# A nanobody against a bacterial 2Fe-2S domain protein

The starting design is a nanobody that sits against a largely helical surface of a bacterial protein containing a 2Fe-2S iron-sulfur cluster binding domain.

Target sequence: MLVVFKDVGLEVEATGGENLLELARRAGAPTGSHCGGVCACSKCHVYVTADPGVVTVMQDDERDMLDLAARELRDDSRLSCQTRVVGDGRCEVRISEESFRAYLDDHHEDRGRLVALWRRSR

Starting nanobody: QVQLQESGGGLVQAGGSLRLSCAVSGSSPSQMDMDWYRQAPGKQRELVASLSVDGITYYADSVKGRFTITRDNAKNTVYLQMNSLKPEDTAVYYCHALYISYGDDFEIDEYWGQGTQVTVSS

Here is the predicted structure of the unmutated complex.
Amino acid sequence: MLVVFKDVGLEVEATGGENLLELARRAGAPTGSHCGGVCACSKCHVYVTADPGVVTVMQDDERDMLDLAARELRDDSRLSCQTRVVGDGRCEVRISEESFRAYLDDHHEDRGRLVALWRRSR
Amino acid sequence: QVQLQESGGGLVQAGGSLRLSCAVSGSSPSQMDMDWYRQAPGKQRELVASLSVDGITYYADSVKGRFTITRDNAKNTVYLQMNSLKPEDTAVYYCHALYISYGDDFEIDEYWGQGTQVTVSS
């Protein structure tokens, strides 16, 4: 099944059990991370639109981290490192501003590529 | 409309210093990632220094410890202080800004100055 990173028009095939941060990195999508995916920060914060049963249910640790630290928290907010693809169906991901900025701070050379991807997807 | 105009380039002897200025109009430099790129004859344009909206700096290895990027929001100006200049620093230097915003729509805007020539004589 395909996960779509809507902001940059990138898709990746999920092979089961992968989380959205791992998939973003394979796709080249600009999703940041500071804690290495251990639910200790909100820098992998994304917005997820998915069919029922496609992704794992948010656990208390994830909810607590989002409530504590996430910027621009929304009903569809998830931590990409805590959200695993476990079903088949629609899964669309939008990258939060804080995650995108964390990515850019670690990948300064990607600015040109990201602008080109954004323009192509729009 | 955002406009960027560089100044301060010129001819300088090796070991000397120059300060480049980038005047920003149409927006504040505090609301954008501000960068300096350079392009030497026959080479690709390369990122030299960055200053993010959050104050995170980046420097290419070839200039680290010699160049400093700063901004003065009261003057709407970004600076590149270049010390201990070497002949390999000879290039056209470009001011660049990346404006990234999220709302209902993802937006990335990119702005370039016209460039200023820096020539370092041996």

Residues are numbered sequentially along each chain, not by an antibody scheme. All structures and effects on binding described here are computed, not measured.

The binder's Asp33 in CDR1 forms salt bridges with target Arg101 and Arg111, and its Asp35 also pairs with Arg111. CDR2 and framework residue Leu47 lie against target Asp105 and His108. CDR3 spreads Ile100, Tyr102, Phe106 and Ile108 over target Phe100, reaching Val115 and Trp118 as well. Each design is made from the best so far, the incumbent, and compared with it. Edits always refer to binder residues.

## The arginine pair and the aromatic patch

The first design carries Asp33Ser in CDR1, and predicted affinity decreases sharply. The aspartate bridges target Arg101 and Arg111, whereas with serine no reliable binding mode emerges. A short, neutral side chain probably cannot replace the charge pairing.

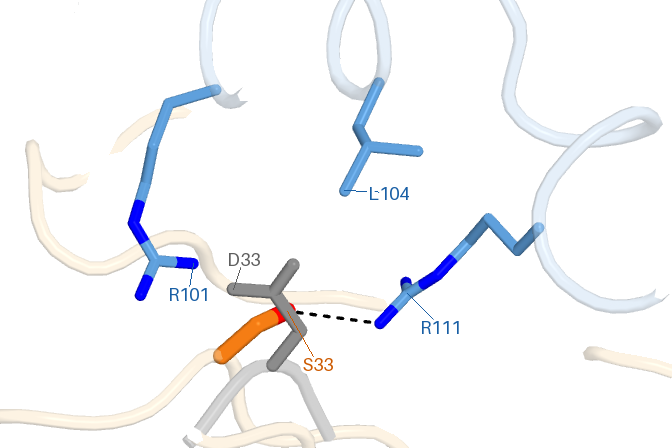
Asp33Ser near target Arg101 and Arg111, with the old side chain in gray, the new one in orange and target residues in blue. Dashes in these pictures mark polar contacts in a single prediction; the text follows the consensus of the predictions, so the two can differ.

Phe106Gln, in CDR3, is strongly disfavored by the calculation. The phenylalanine rests against target Asp7, Phe100 and Trp118, while its backbone hydrogen-bonds to Trp118 and Arg122. The glutamine variant cannot be placed with confidence, which suggests that a polar amide is a poor partner for this aromatic patch.

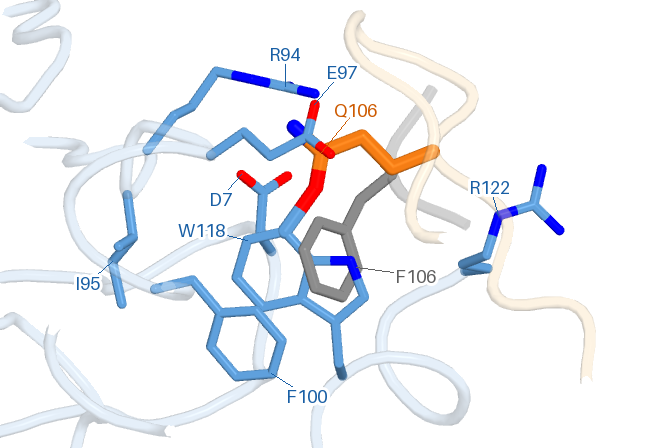
Phe106Gln beside target Asp7, Phe100, Trp118 and Arg122.

Combining Tyr58Glu in CDR2 with Asp104Ser and Phe106Ile in CDR3 also brings a large decrease in predicted affinity. In the incumbent, Tyr58 leans on target His108, Asp104 grazes target Arg94, and Phe106 covers the aromatic patch. The variant's placement is uncertain, and the loss cannot be assigned to any one edit.

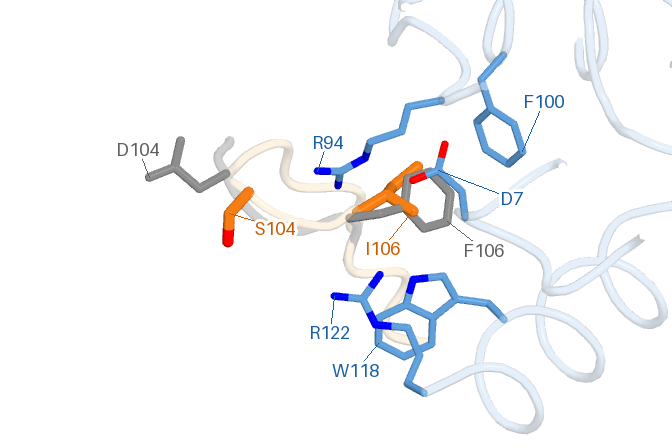
Phe106Ile and Asp104Ser, laid onto the earlier design's pose, near target Arg94, Phe100 and Trp118.

With Asp105Gly in CDR3, predicted affinity increases, and this design becomes the incumbent. The aspartate only brushes target Arg94 and Arg122, and the glycine only brushes Asp7 and Arg94, so the contacts do not explain the gain. Glycine may let the loop bend more comfortably, or it may help by removing a negative charge near target Asp7.

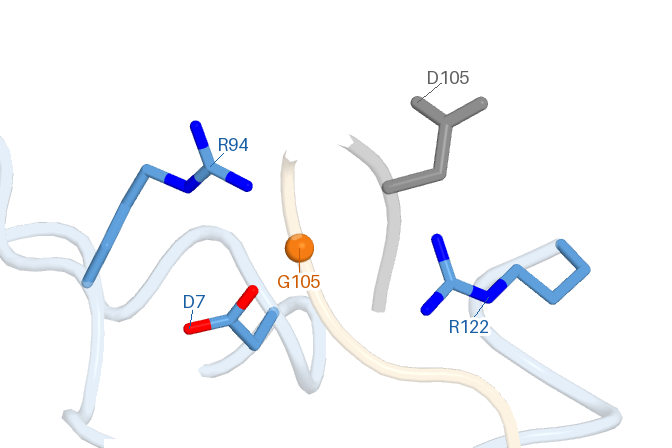
Asp105Gly with target Asp7, Arg94 and Arg122.

## CDR2 and the surface around His108

Ser50Val, in CDR2, leaves predicted affinity essentially unchanged, and the edit is not kept. In the incumbent the serine makes only glancing contact with target Arg111, while valine fits more closely against it. The position appears to accept a small polar or nonpolar side chain.

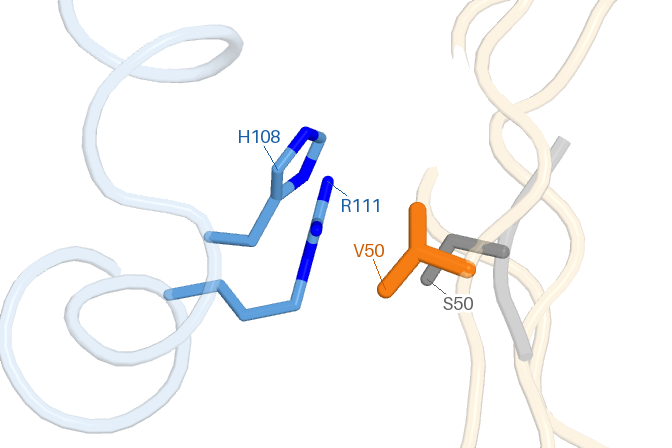
Ser50Val next to target His108 and Arg111.

The calculation disfavors Tyr58Gly. The tyrosine ring lies against target His108, which glycine scarcely reaches. In CDR3, binder Phe106 also loses its contact with target Asp7 and its backbone hydrogen bond to Trp118. Gains elsewhere, including a hydrogen bond from binder Ser50 to His108, do not appear to make up for the missing ring.

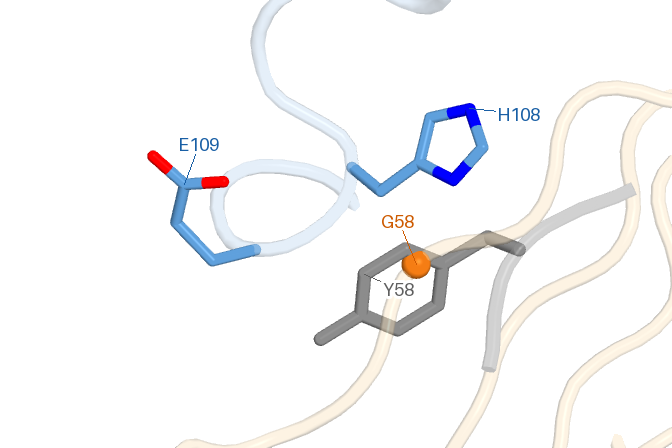
Tyr58Gly with target His108 and Glu109.

## The CDR3 loop and its neighbors

The next design joins Ile56Ser in CDR2 with Tyr102Phe and Phe106Leu in CDR3. Predicted affinity increases greatly, and all three edits pass into the new incumbent. Ser56 gives up most of the isoleucine's contact with target Asp105. Phe102 keeps the tyrosine's contacts with target Glu97 and Phe100 and adds Ser96.

Leu106 loses touch with target Val8 but still covers Asp7, Phe100 and Trp118, and its backbone now hydrogen-bonds to Asp7 as well as Trp118 and Arg122. Binder Leu98 and Ile108 gain contact with target Val115. The loop may be better seated as a whole, though no single edit can be given the credit.

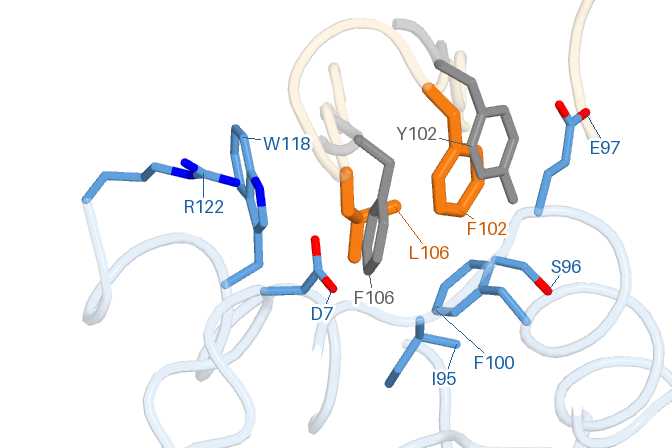
Phe106Leu and Tyr102Phe among target Asp7, Ser96, Glu97, Phe100 and Trp118.

Glu107Thr, in CDR3, makes no appreciable difference to predicted affinity and is set aside. The glutamate lies at the fringe of target Trp118 and Arg122, and threonine settles against Trp118. The extra contact seems to be worth little.

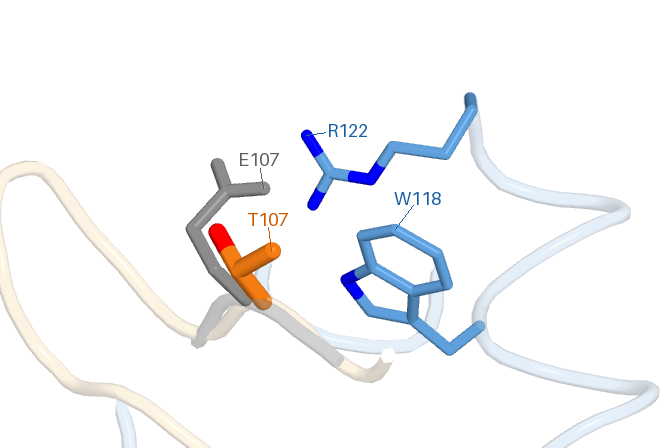
Glu107Thr beside target Trp118 and Arg122.

Tyr58Phe is neither favored nor disfavored by the calculation, so tyrosine stays. Both rings lie against target His108 and Glu109, but phenylalanine lacks the hydroxyl that hydrogen-bonds to Glu109. Taken with the glycine result, this suggests that the ring matters more than its hydroxyl.

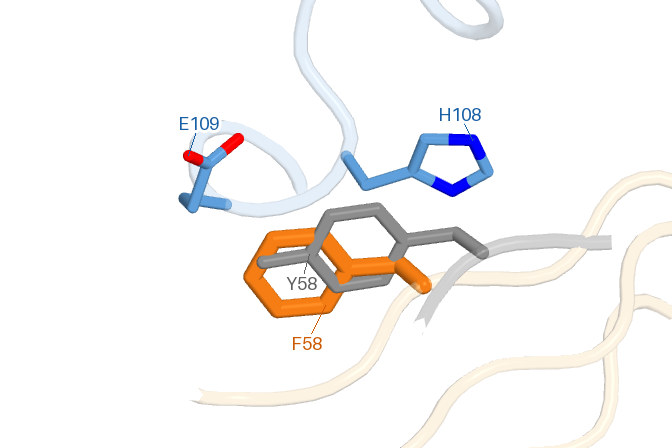
Tyr58Phe against target His108 and Glu109.

Predicted affinity decreases steeply with Phe102Glu. Glutamate still touches target Ser96 and Glu97 and finds a hydrogen bond to target Tyr47, but it loses Phe100 and brings its negative charge close to that of Glu97. Binder Leu98 and Ile108 also come away from target Val115. Repulsion and lost nonpolar contact probably outweigh the new bond.

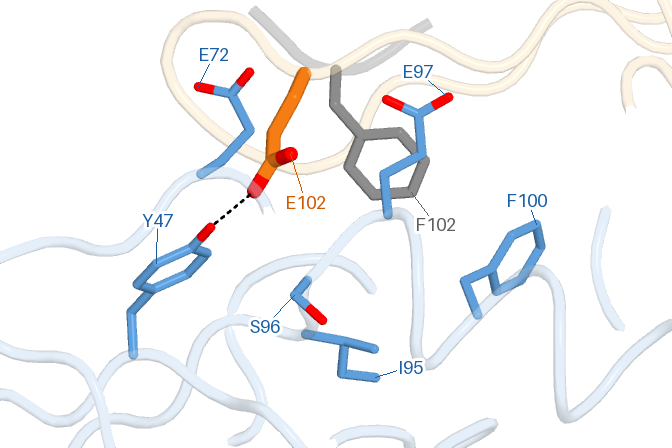
Phe102Glu with target Tyr47, Ser96, Glu97 and Phe100.

## Around Val115, Trp118 and Arg119

Glu110Tyr, toward the end of CDR3, is heavily disfavored by the calculation. In the incumbent the glutamate forms a salt bridge with target Arg119, and with tyrosine no dependable complex is predicted. Loss of the charge pair is a plausible cause, although the bulky ring may also fit badly.

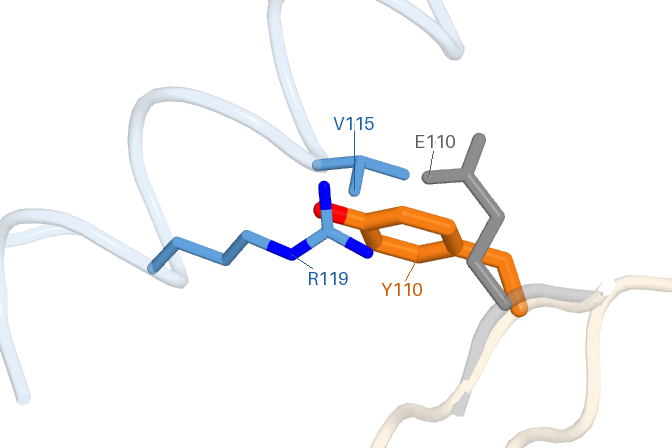
Glu110Tyr, laid onto the earlier design's pose, near target Val115 and Arg119.

Leu106Ala produces a large decrease in predicted affinity. Alanine keeps a contact with target Trp118 and the backbone hydrogen bond to Arg122. It loses the leucine's contacts with Asp7 and Phe100, along with the backbone bonds to Asp7 and Trp118. The side chain seems to need enough nonpolar bulk to span the patch, which may also hold the backbone in position.

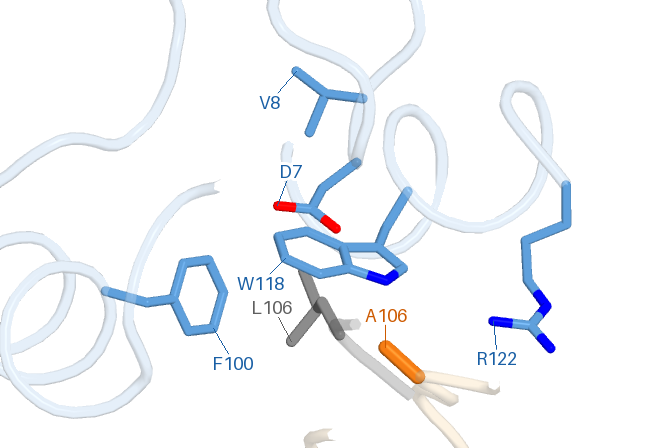
Leu106Ala with target Asp7, Phe100, Trp118 and Arg122.

With Ile108Met in CDR3, predicted affinity holds about level, and isoleucine is retained. The longer methionine keeps the contacts with target Val115 and Trp118 and extends to Phe100 and Leu114, while binder Leu98 loses Val115. Either hydrophobic side chain appears adequate, and touching more residues brings no clear benefit.

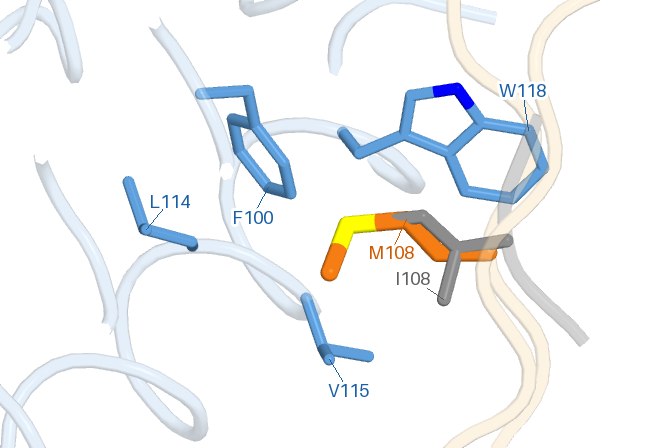
Ile108Met among target Phe100, Leu114, Val115 and Trp118.

## The helical face from Glu97 to Arg111

A design with Asp33Pro, Phe102Leu and Leu106Trp is strongly disfavored by the calculation. The edits remove the binder's salt bridge to target Arg101 and reshape the residues at positions 102 and 106, both of which touch target Phe100. No trustworthy pose results. The lost charge, proline's backbone constraint and the altered side-chain sizes could each contribute.

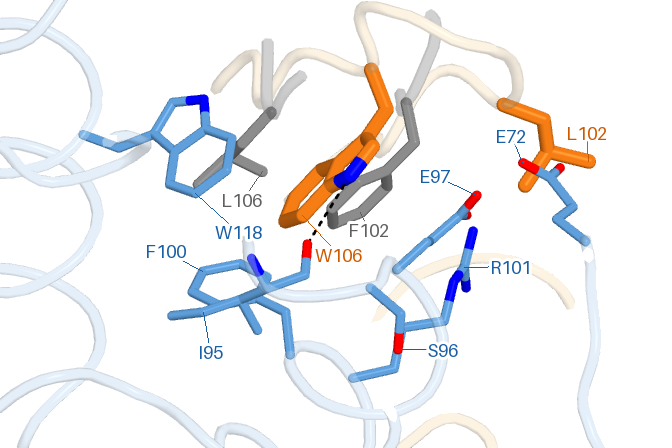
Leu106Trp and Phe102Leu near target Glu97, Phe100 and Trp118.

For Asp33Ala alone, predicted affinity decreases. The salt bridge to target Arg101 disappears and alanine only skims Arg111, although the backbone of binder Ile100 gains a hydrogen bond to Arg101. The penalty is milder than with serine, which was tried in a different background, but both results point to a preference for negative charge here.

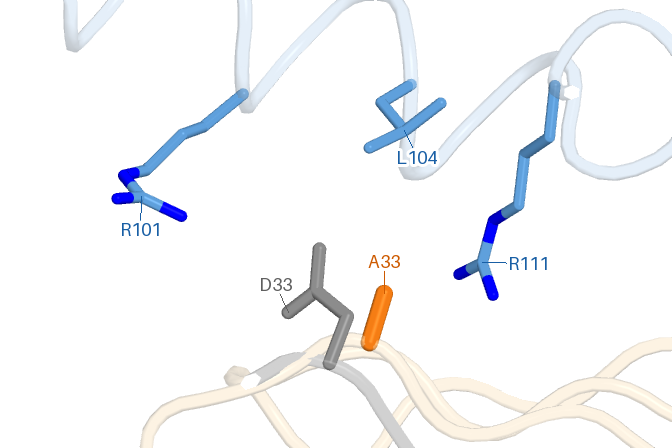
Asp33Ala near target Arg101 and Arg111.

Together, Tyr58His, Phe102Ala and Leu106Phe cause a major decrease in predicted affinity. Binder His58 keeps target His108 but loses Glu109, and Ala102 retains only a faint contact with target Glu97. Phe106 stays on target Phe100 and Trp118 but shifts toward Ile95, Ser96 and Glu97, without the leucine's backbone hydrogen bonds. It may be moving into space vacated by the ring at 102, though the effects of the edits cannot be separated.

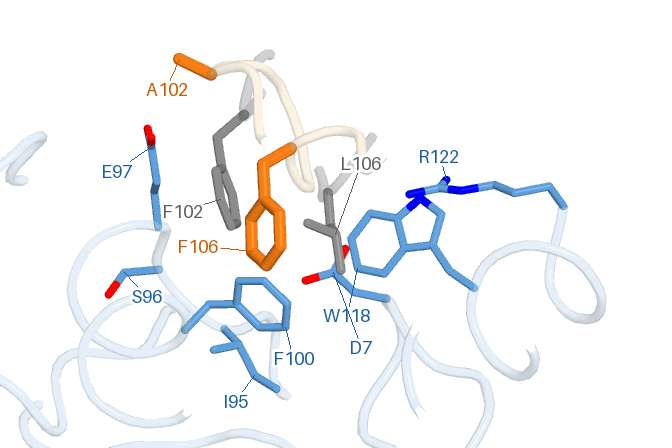
Leu106Phe and Phe102Ala among target Ile95, Ser96, Glu97, Phe100 and Trp118.

Asp54Thr, in CDR2, is favored by the calculation and gives a new incumbent. The binder's aspartate sits close to the like charge of target Asp105, whereas threonine hydrogen-bonds to that residue and rests against target Arg101. Binder Asp33 regains its salt bridge to Arg111 and Ser50 bonds to His108, while Tyr58 loses its hydrogen bond to Glu109. Turning a repulsion into a hydrogen bond is the likely source of the gain.

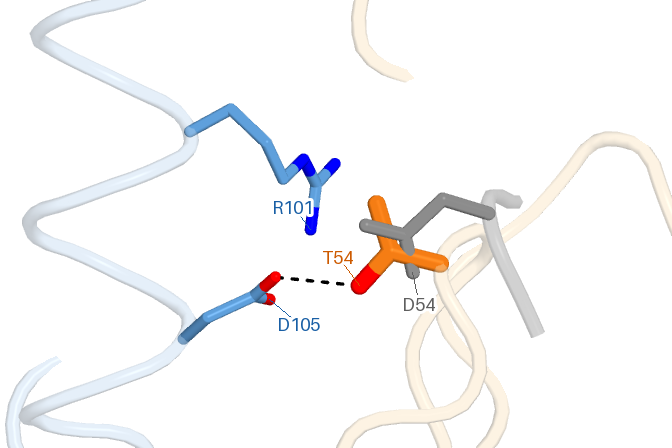
Asp54Thr with target Arg101 and Asp105.

## What the target wants from a binder

The best design overall carries Asp54Thr, Ile56Ser, Tyr102Phe, Asp105Gly and Phe106Leu. Its predicted affinity is much higher than that of the starting nanobody, and its interface is modelled with confidence.

Final nanobody: QVQLQESGGGLVQAGGSLRLSCAVSGSSPSQMDMDWYRQAPGKQRELVASLSVTGSTYYADSVKGRFTITRDNAKNTVYLQMNSLKPEDTAVYYCHALYISFGDGLEIDEYWGQGTQVTVSS

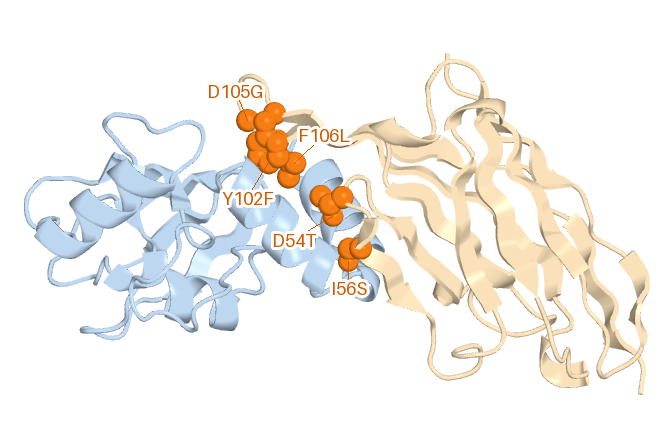
The whole final complex, with the target in pale blue, the binder in pale orange and the side chains that differ from the start as orange spheres.

The predictions favor substantial nonpolar side chains over target Phe100, Val115 and Trp118. In the binder these are phenylalanine at 102, leucine at 106, and isoleucine or methionine at 108. Leu98 and Ile100 extend this surface, though neither is varied here.

They also favor acids opposite the target's arginines, with binder Asp33 facing Arg101 and Arg111, and Glu110 facing Arg119. Binder Asp35, also untested, adds a salt bridge to Arg111. Target Asp105 is best met by small hydroxyl-bearing residues, and in the final model binder Ser52, Thr54 and Ser56 all hydrogen-bond to it. An aromatic ring at binder position 58 suits target His108, and glycine is preferred to aspartate at binder position 105. Positions 50 and 107 tolerate the substitutions tried.

The calculation disfavors acids at binder positions 54 and 102, where they approach the target's own carboxylates. It also argues against alanine or glutamine at 106, removing the ring at 58, and giving up the negative charge at 33 or 110.